Shaping a minibinder against a DUF2218 domain-containing protein

The surface this binder covers is a stretch of helices and neighboring loops on a DUF2218 domain-containing protein from Actinomycetes. It mixes acidic, basic and neutral polar side chains with a few hydrophobic ones.

Target sequence: MSDLVTTTARVATERPARYAKQLASHLGRKIETAFDPDTGRGQLIFPPRDGVPVGTCDMLCGDNVLVLAMEAPSENIDQAEEIVGKHLERFEETDGLVVTWVRTGEGKRG

The binder has 92 residues and meets the target mainly through its third helix, with help from its second.

Starting binder sequence: SDYAKKKEIKALIKLFRKKVREARKAMAAGKSIAEVSARAKEIKAIFERIVQLYKELGLMGKSPIFMMVFDEYLDLLFEVIKYNVKMRLLAQ

All structures and binding outcomes here come from computation, and none has been measured. Each step makes one or more swaps in the template, meaning the best binder so far.

Step 1. Ile81, on the binder's third helix, rests against the target's Phe46, Asn76 and Gln79. What happens with Ile81 to His?

Prediction: The swap is computed to be unfavorable, so the template stays. His81 hydrogen-bonds to target Gln79 and touches Ile83, but leaves Phe46 and Asn76, while binder Asn84 loses two hydrogen bonds. A polar ring probably fits this partly hydrophobic spot less well.

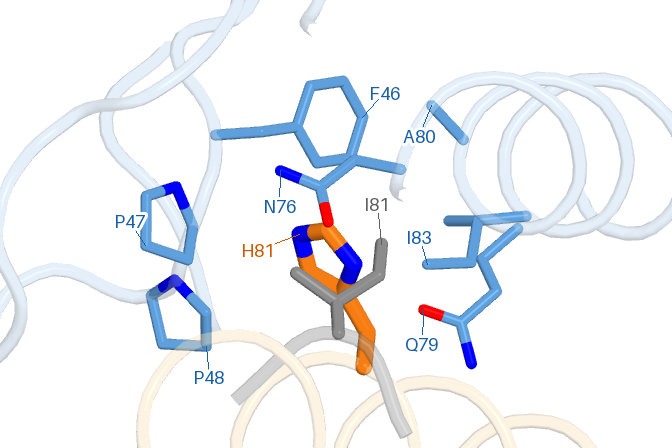
Ile81 to His near target Phe46, Gln79 and Ile83, with the old side chain gray, the new one orange and target residues blue. These views use one predicted model apiece and draw its polar contacts as dashes; the text follows the consensus of the predictions, so the two can differ.

Step 2. Binder Tyr73 hydrogen-bonds to target Glu82, and binder Leu77 lies across the target's Gln79, Glu82 and Ile83. How do Tyr73 to Lys and Leu77 to Arg fare?

Prediction: The pair underperforms badly in silico and is dropped. No reliable bound arrangement emerges. Positive charges might seem suited to Glu82, but they may be poor substitutes for aromatic and aliphatic packing.

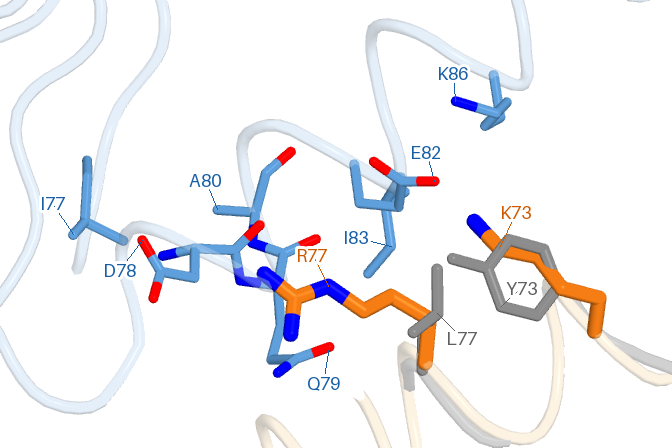
Tyr73 to Lys and Leu77 to Arg, overlaid on the template's pose near target Gln79, Glu82 and Ile83.

Step 3. Binder Val80 and Ile81 both touch target Gln79, with Ile81 also reaching Phe46 and Asn76. What follows from Val80 to Asp with Ile81 to Val?

Prediction: Together they are predicted to diminish binding, and neither is kept. Asp80 hydrogen-bonds to target Gln79, but Val81 no longer reaches Phe46 or Asn76, and binder Asn84 loses two hydrogen bonds. These losses may outweigh the new bond.

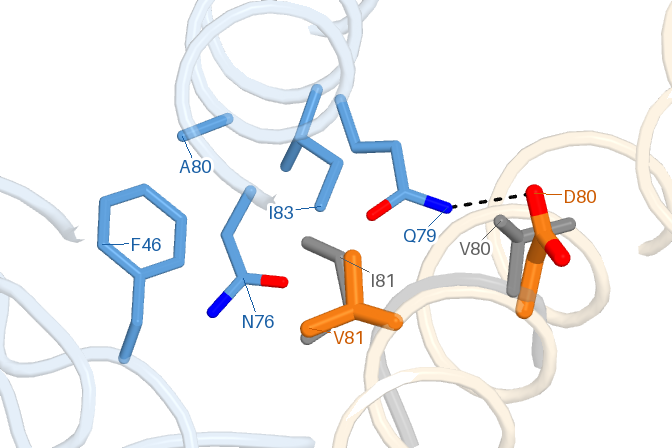
Val80 to Asp and Ile81 to Val beside target Phe46, Asn76 and Gln79.

Step 4. Glu48, on the binder's second helix, forms a salt bridge with target Lys86 while lying near the like-charged Glu82. Does Glu48 to Asp matter?

Prediction: The swap is predicted to boost binding and enters the template. Asp48 keeps both relationships, and binder Lys44 now sits near target Lys86, another like charge. The contacts do not explain the gain.

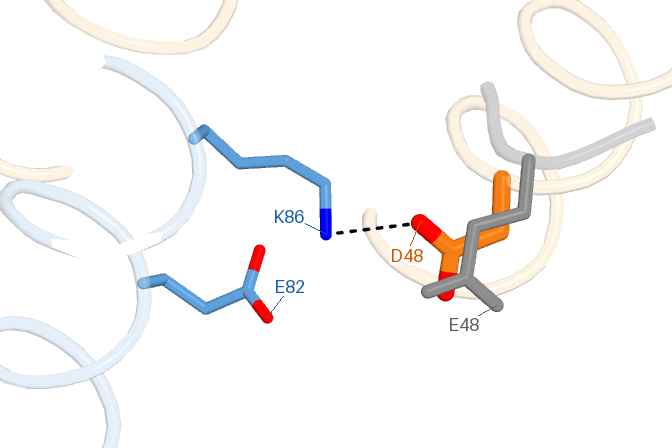
Glu48 to Asp with target Glu82 and Lys86.

Step 5. Binder Ile33 grazes target Glu75, and binder Phe47 meets target Lys86. Phe70 covers the target's Lys86 and Arg90, and Leu74 its Ile83 and His87. What comes of Ile33 to Val, Phe47 to Tyr, Phe70 to Val and Leu74 to Lys?

Prediction: The set is computed to be strongly unfavorable and is discarded. The binder cannot be placed with confidence. Lys74 may be repelled by this basic part of the target, though four simultaneous swaps leave the cause open.

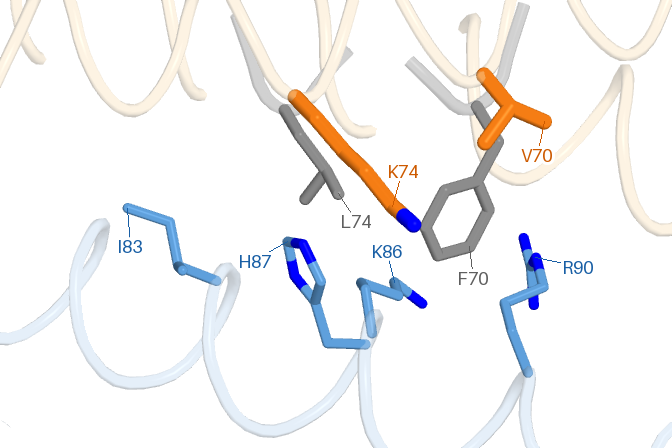
Leu74 to Lys and Phe70 to Val near target Ile83, Lys86, His87 and Arg90.

Step 6. Binder Val80 leans on target Gln79. What does the larger side chain of Val80 to Tyr do?

Prediction: It underperforms in silico, so valine remains. Tyr80 finds no additional partner, and binder Leu77 loses contact with target Gln79, suggesting that the ring disturbs nearby packing.

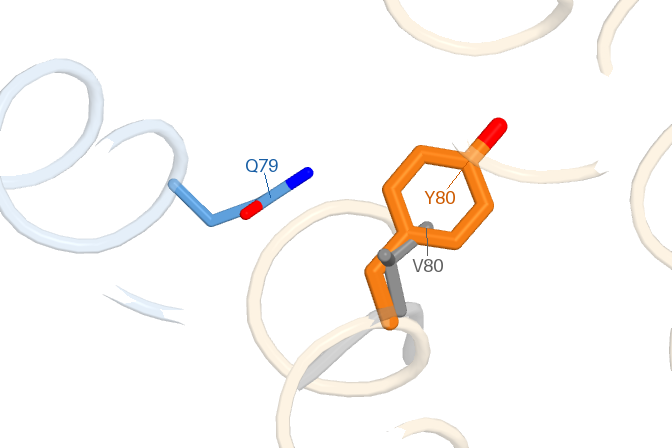
Val80 to Tyr beside target Gln79.

Step 7. Binder Phe47 touches target Lys86, Met60 skims target Glu89, and Val80 meets target Gln79. Binder Phe78 nestles among the target's Leu27, Lys30, Ile31, Phe46 and Ile83. How do Phe47 to Leu, Met60 to Glu, Phe78 to Tyr and Val80 to Leu turn out?

Prediction: They are predicted to be very harmful and are set aside. Leu47 and Glu60 make no lasting contact, Leu80 still meets Gln79, and Tyr78 loses target Leu27 and Phe46. Reduced hydrophobic packing is a plausible contributor.

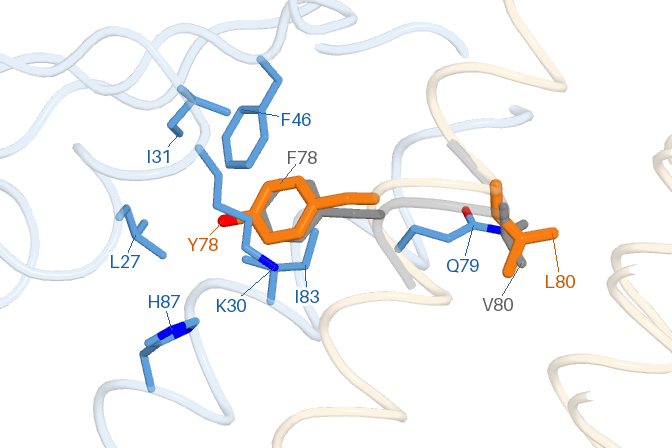
Phe78 to Tyr and Val80 to Leu with target Leu27, Ile31, Phe46 and Gln79.

Step 8. Binder Lys44 and Arg88 form salt bridges with target Glu82 and Glu75, respectively. Met67 touches target Arg90, and Ile81 target Asn76 and Gln79. What about Lys44 to Tyr, Met67 to Trp, Ile81 to Phe and Arg88 to Val?

Prediction: The combination is predicted to diminish binding sharply, leaving the template unchanged. All four new residues touch the target, with Phe81 reaching its Phe46, Val54 and Asn76. However, both salt bridges and a hydrogen bond to target Ser2 vanish, and nonpolar contact probably cannot replace them.

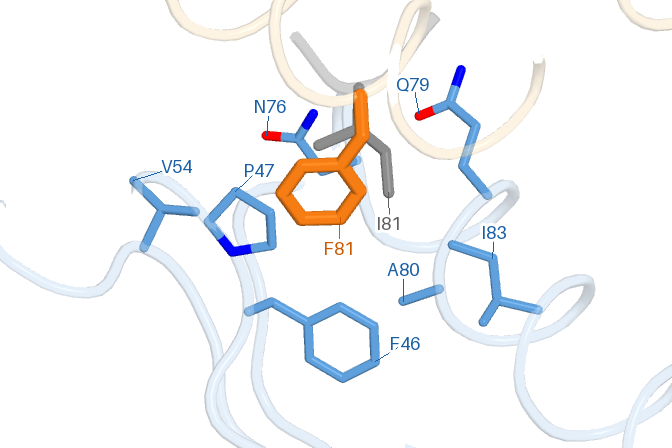
Ile81 to Phe among target Phe46, Val54 and Asn76.

Step 9. Binder Ile81 contacts two polar target residues, Asn76 and Gln79. How does Ile81 to Arg compare?

Prediction: It is computed to be highly unfavorable and is not adopted. The modelled complex is too uncertain to read, but a long charged side chain is probably hard to accommodate beside target Phe46.

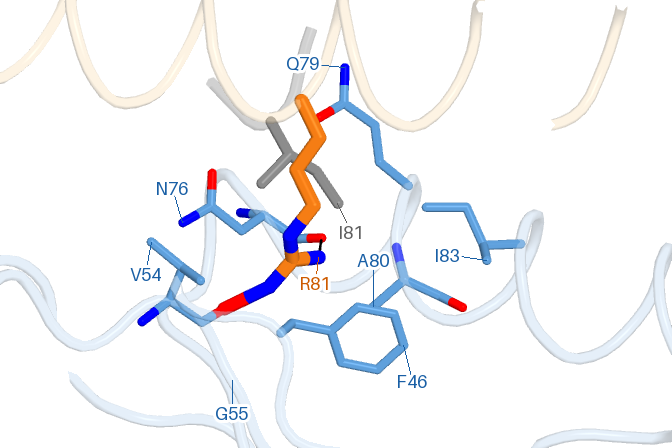
Ile81 to Arg near target Phe46, Val54, Asn76 and Gln79.

Step 10. At the same spot against target Asn76 and Gln79, what is the effect of Ile81 to Ser?

Prediction: Serine underperforms by a wide margin in silico, so isoleucine stays. Ser81 only brushes target Gln79 and Ile83, and binder Leu77, Phe78 and Asn84 each lose an interaction. Isoleucine appears both to fill space and to support its neighbors.

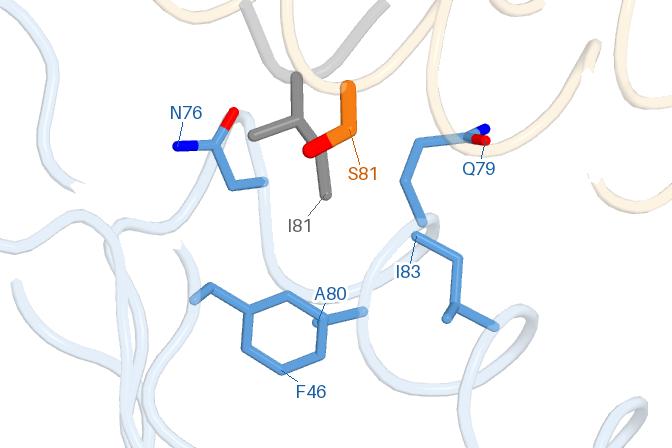
Ile81 to Ser with target Phe46, Gln79 and Ile83.

Step 11. Binder Phe70 lies over target Lys86 and Arg90. What does Phe70 to Val do alone?

Prediction: The swap is predicted to be harmless but offers no clear gain, so the template keeps Phe70. Val70 retains only the Arg90 contact. The ring seems dispensable, and this swap alone is unlikely to explain step 5.

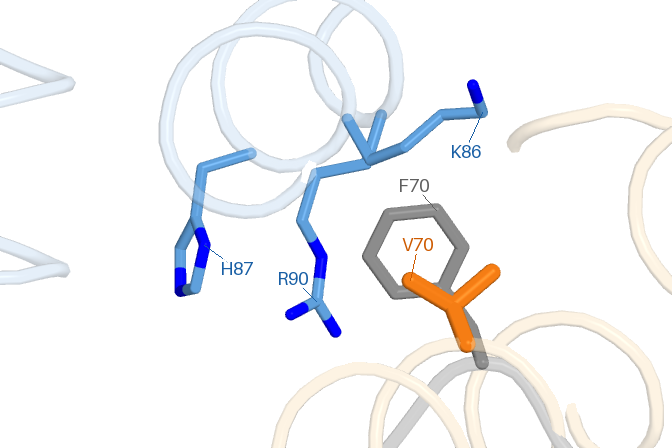
Phe70 to Val beside target Lys86, His87 and Arg90.

Step 12. Lys55, on the binder's second helix, has no consistent partner, while Met67, on the third, touches target Arg90. Where do Lys55 to Arg and Met67 to Asp lead?

Prediction: The pair outperforms the template in silico and is carried forward. Arg55 hydrogen-bonds to the backbone of target Glu89 and Glu93, and Asp67 forms a salt bridge with target Arg90. Either or both could account for the gain.

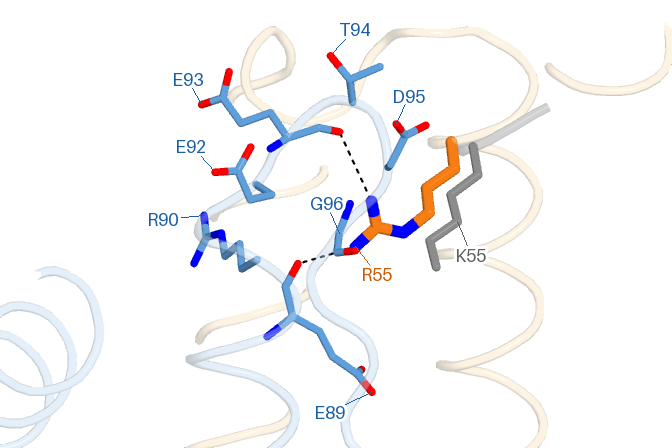
Lys55 to Arg near target Glu89, Arg90 and Glu93.

Step 13. Binder Lys82 rests against target Arg49, which is also positive. Does Lys82 to Gly change anything?

Prediction: It is computed to be roughly neutral, and the template stands. Gly82 has no stable contact, so relief from repulsion may be offset by lost packing.

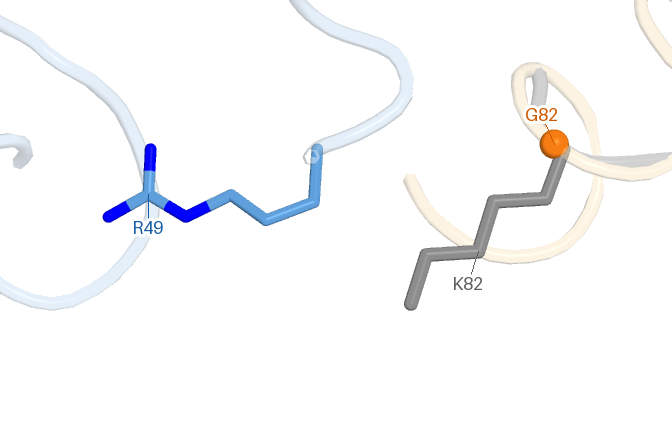
Lys82 to Gly beside target Arg49.

Step 14. Near the binder's C-terminus, Asn84 hydrogen-bonds to the backbone of target Glu75, and Leu89 touches target Asp50 and Val52. What results from Asn84 to Asp and Leu89 to Tyr?

Prediction: These swaps are predicted to be very harmful and are dropped. Asp84 bonds to target Asn76 instead, Tyr89 finds no steady partner, and binder Arg55 loses its backbone bonds. Both an acid near Glu75 and the lost loop packing could be costly.

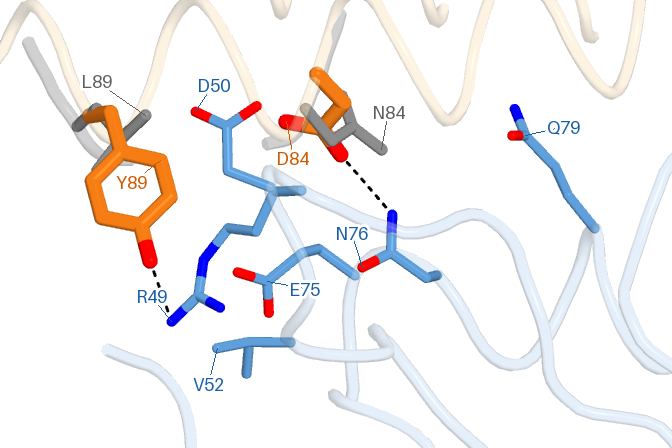
Asn84 to Asp and Leu89 to Tyr with target Asp50, Val52, Glu75 and Asn76.

Step 15. Binder Phe78 sits against target Lys30, Ile31, Phe46 and Ile83, and binder Ile81 against target Phe46, Asn76 and Gln79. How does Phe78 to Trp combine with Ile81 to Ser?

Prediction: The variant is computed to be unfavorable and is not kept. Trp78 gains target Leu27 and His87 but gives up Phe46, while Ser81 makes only glancing contact. Step 10 makes serine the likely liability, leaving tryptophan's own effect unknown.

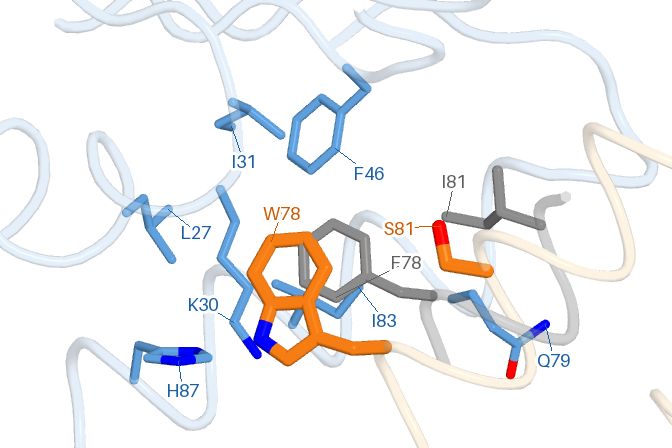
Phe78 to Trp and Ile81 to Ser among target Leu27, Phe46, Ile83 and His87.

Step 16. Binder Phe78 occupies that same patch, while Arg88 pairs with target Glu75 and hydrogen-bonds to Ser2. What happens with Phe78 to Glu and Arg88 to His?

Prediction: They are predicted to diminish binding, so the template holds. Glu78 trades its packing for a salt bridge with target Lys30. His88 touches target Met1, Ser2 and Glu75 and bonds to Ser2, but forms no salt bridge. Either trade may be responsible.

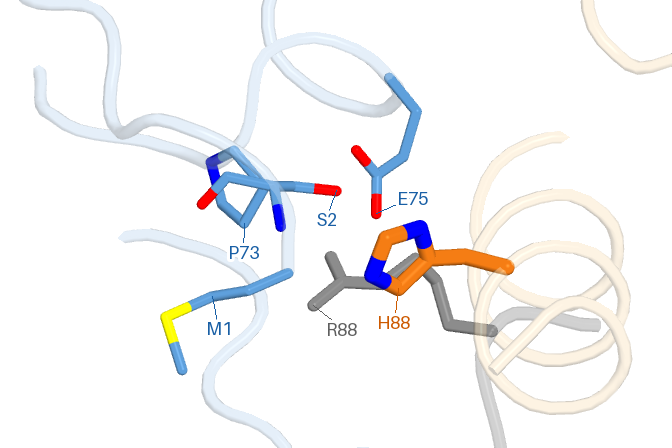
Arg88 to His near target Met1, Ser2 and Glu75.

Step 17. Binder Arg55 bonds to the backbone of target Glu89 and Glu93, Leu74 touches target Ile83 and His87, Lys82 meets target Arg49, and Tyr83 has no regular partner. What about Arg55 to Lys, Leu74 to Asp, Lys82 to Gly and Tyr83 to His?

Prediction: The set is predicted to be helpful and gives a new template. Asp74 forms salt bridges with target Lys30 and Lys86 and a hydrogen bond with His87, although binder Asp48 loses its bridge to Lys86. The other three new residues make little or no contact. Charge matching at Asp74 is the likeliest explanation, but no variant isolates it.

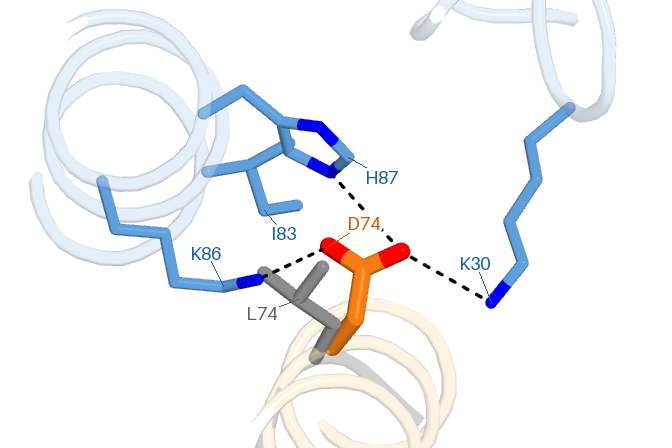
Leu74 to Asp among target Lys30, Ile83, Lys86 and His87.

Step 18. Binder Lys41 grazes target Asp78, and Lys44 pairs with target Glu82. Phe70 covers the target's Lys86, His87 and Arg90, and Asp74 bridges its Lys30 and Lys86. How do Lys41 to Tyr, Lys44 to Tyr, Phe70 to Tyr and Asp74 to Trp fare?

Prediction: The variant greatly underperforms in silico and is discarded. The tyrosines hydrogen-bond to target Asp78, Gln79 and His87, respectively, and Trp74 lies against target Leu27, Arg29, Lys30 and His87. The salt bridges from positions 44 and 74 are gone, which probably costs more than the rings supply.

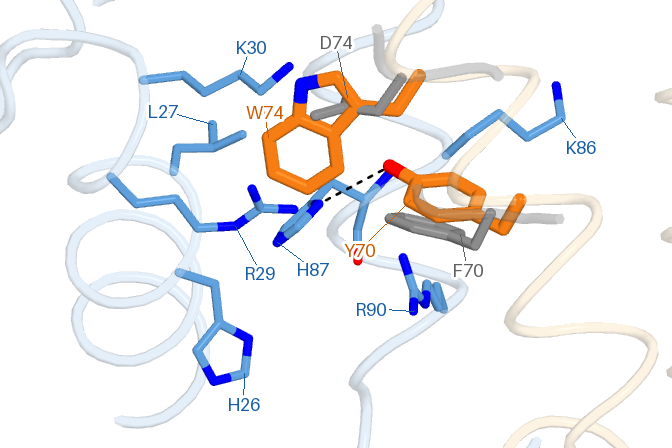
Asp74 to Trp and Phe70 to Tyr with target Leu27, Lys30, His87 and Arg90.

The best design is the template from step 17, which far outperforms the start in silico. It carries Glu48 to Asp, Met67 to Asp, Leu74 to Asp, Lys82 to Gly and Tyr83 to His.

Final binder sequence: SDYAKKKEIKALIKLFRKKVREARKAMAAGKSIAEVSARAKEIKAIFDRIVQLYKELGLMGKSPIFDMVFDEYDDLLFEVIGHNVKMRLLAQ

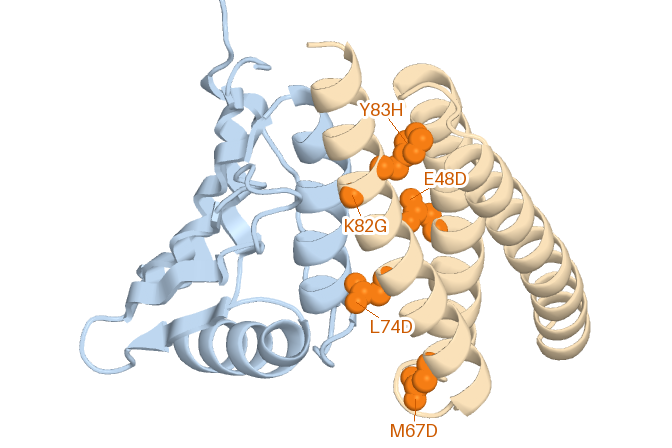
The final complex, with the target pale blue, the binder pale orange and side chains that differ from the start as orange spheres.

The predictions favor a binder helix that lays hydrophobic Leu77, Phe78 and Ile81 over the target's Ile31, Phe46 and Ile83, with a compact Val80 alongside. The evidence is most direct at binder position 81, where histidine, arginine and serine each underperform isoleucine. Positions 70 and 82 tolerate smaller side chains.

Around that center, the predictions favor matched polar groups. Aspartates at binder positions 67 and 74 appear to suit the basic region formed by target Lys30, Lys86 and Arg90, and aspartate is preferred to glutamate at 48. Binder Lys44 and Tyr73 engage target Glu82, while binder Asn84 and Arg88 engage target Glu75. Much of this rests on grouped swaps, but the computed pattern argues against putting charge in the hydrophobic center or trading the surrounding salt bridges for bulk.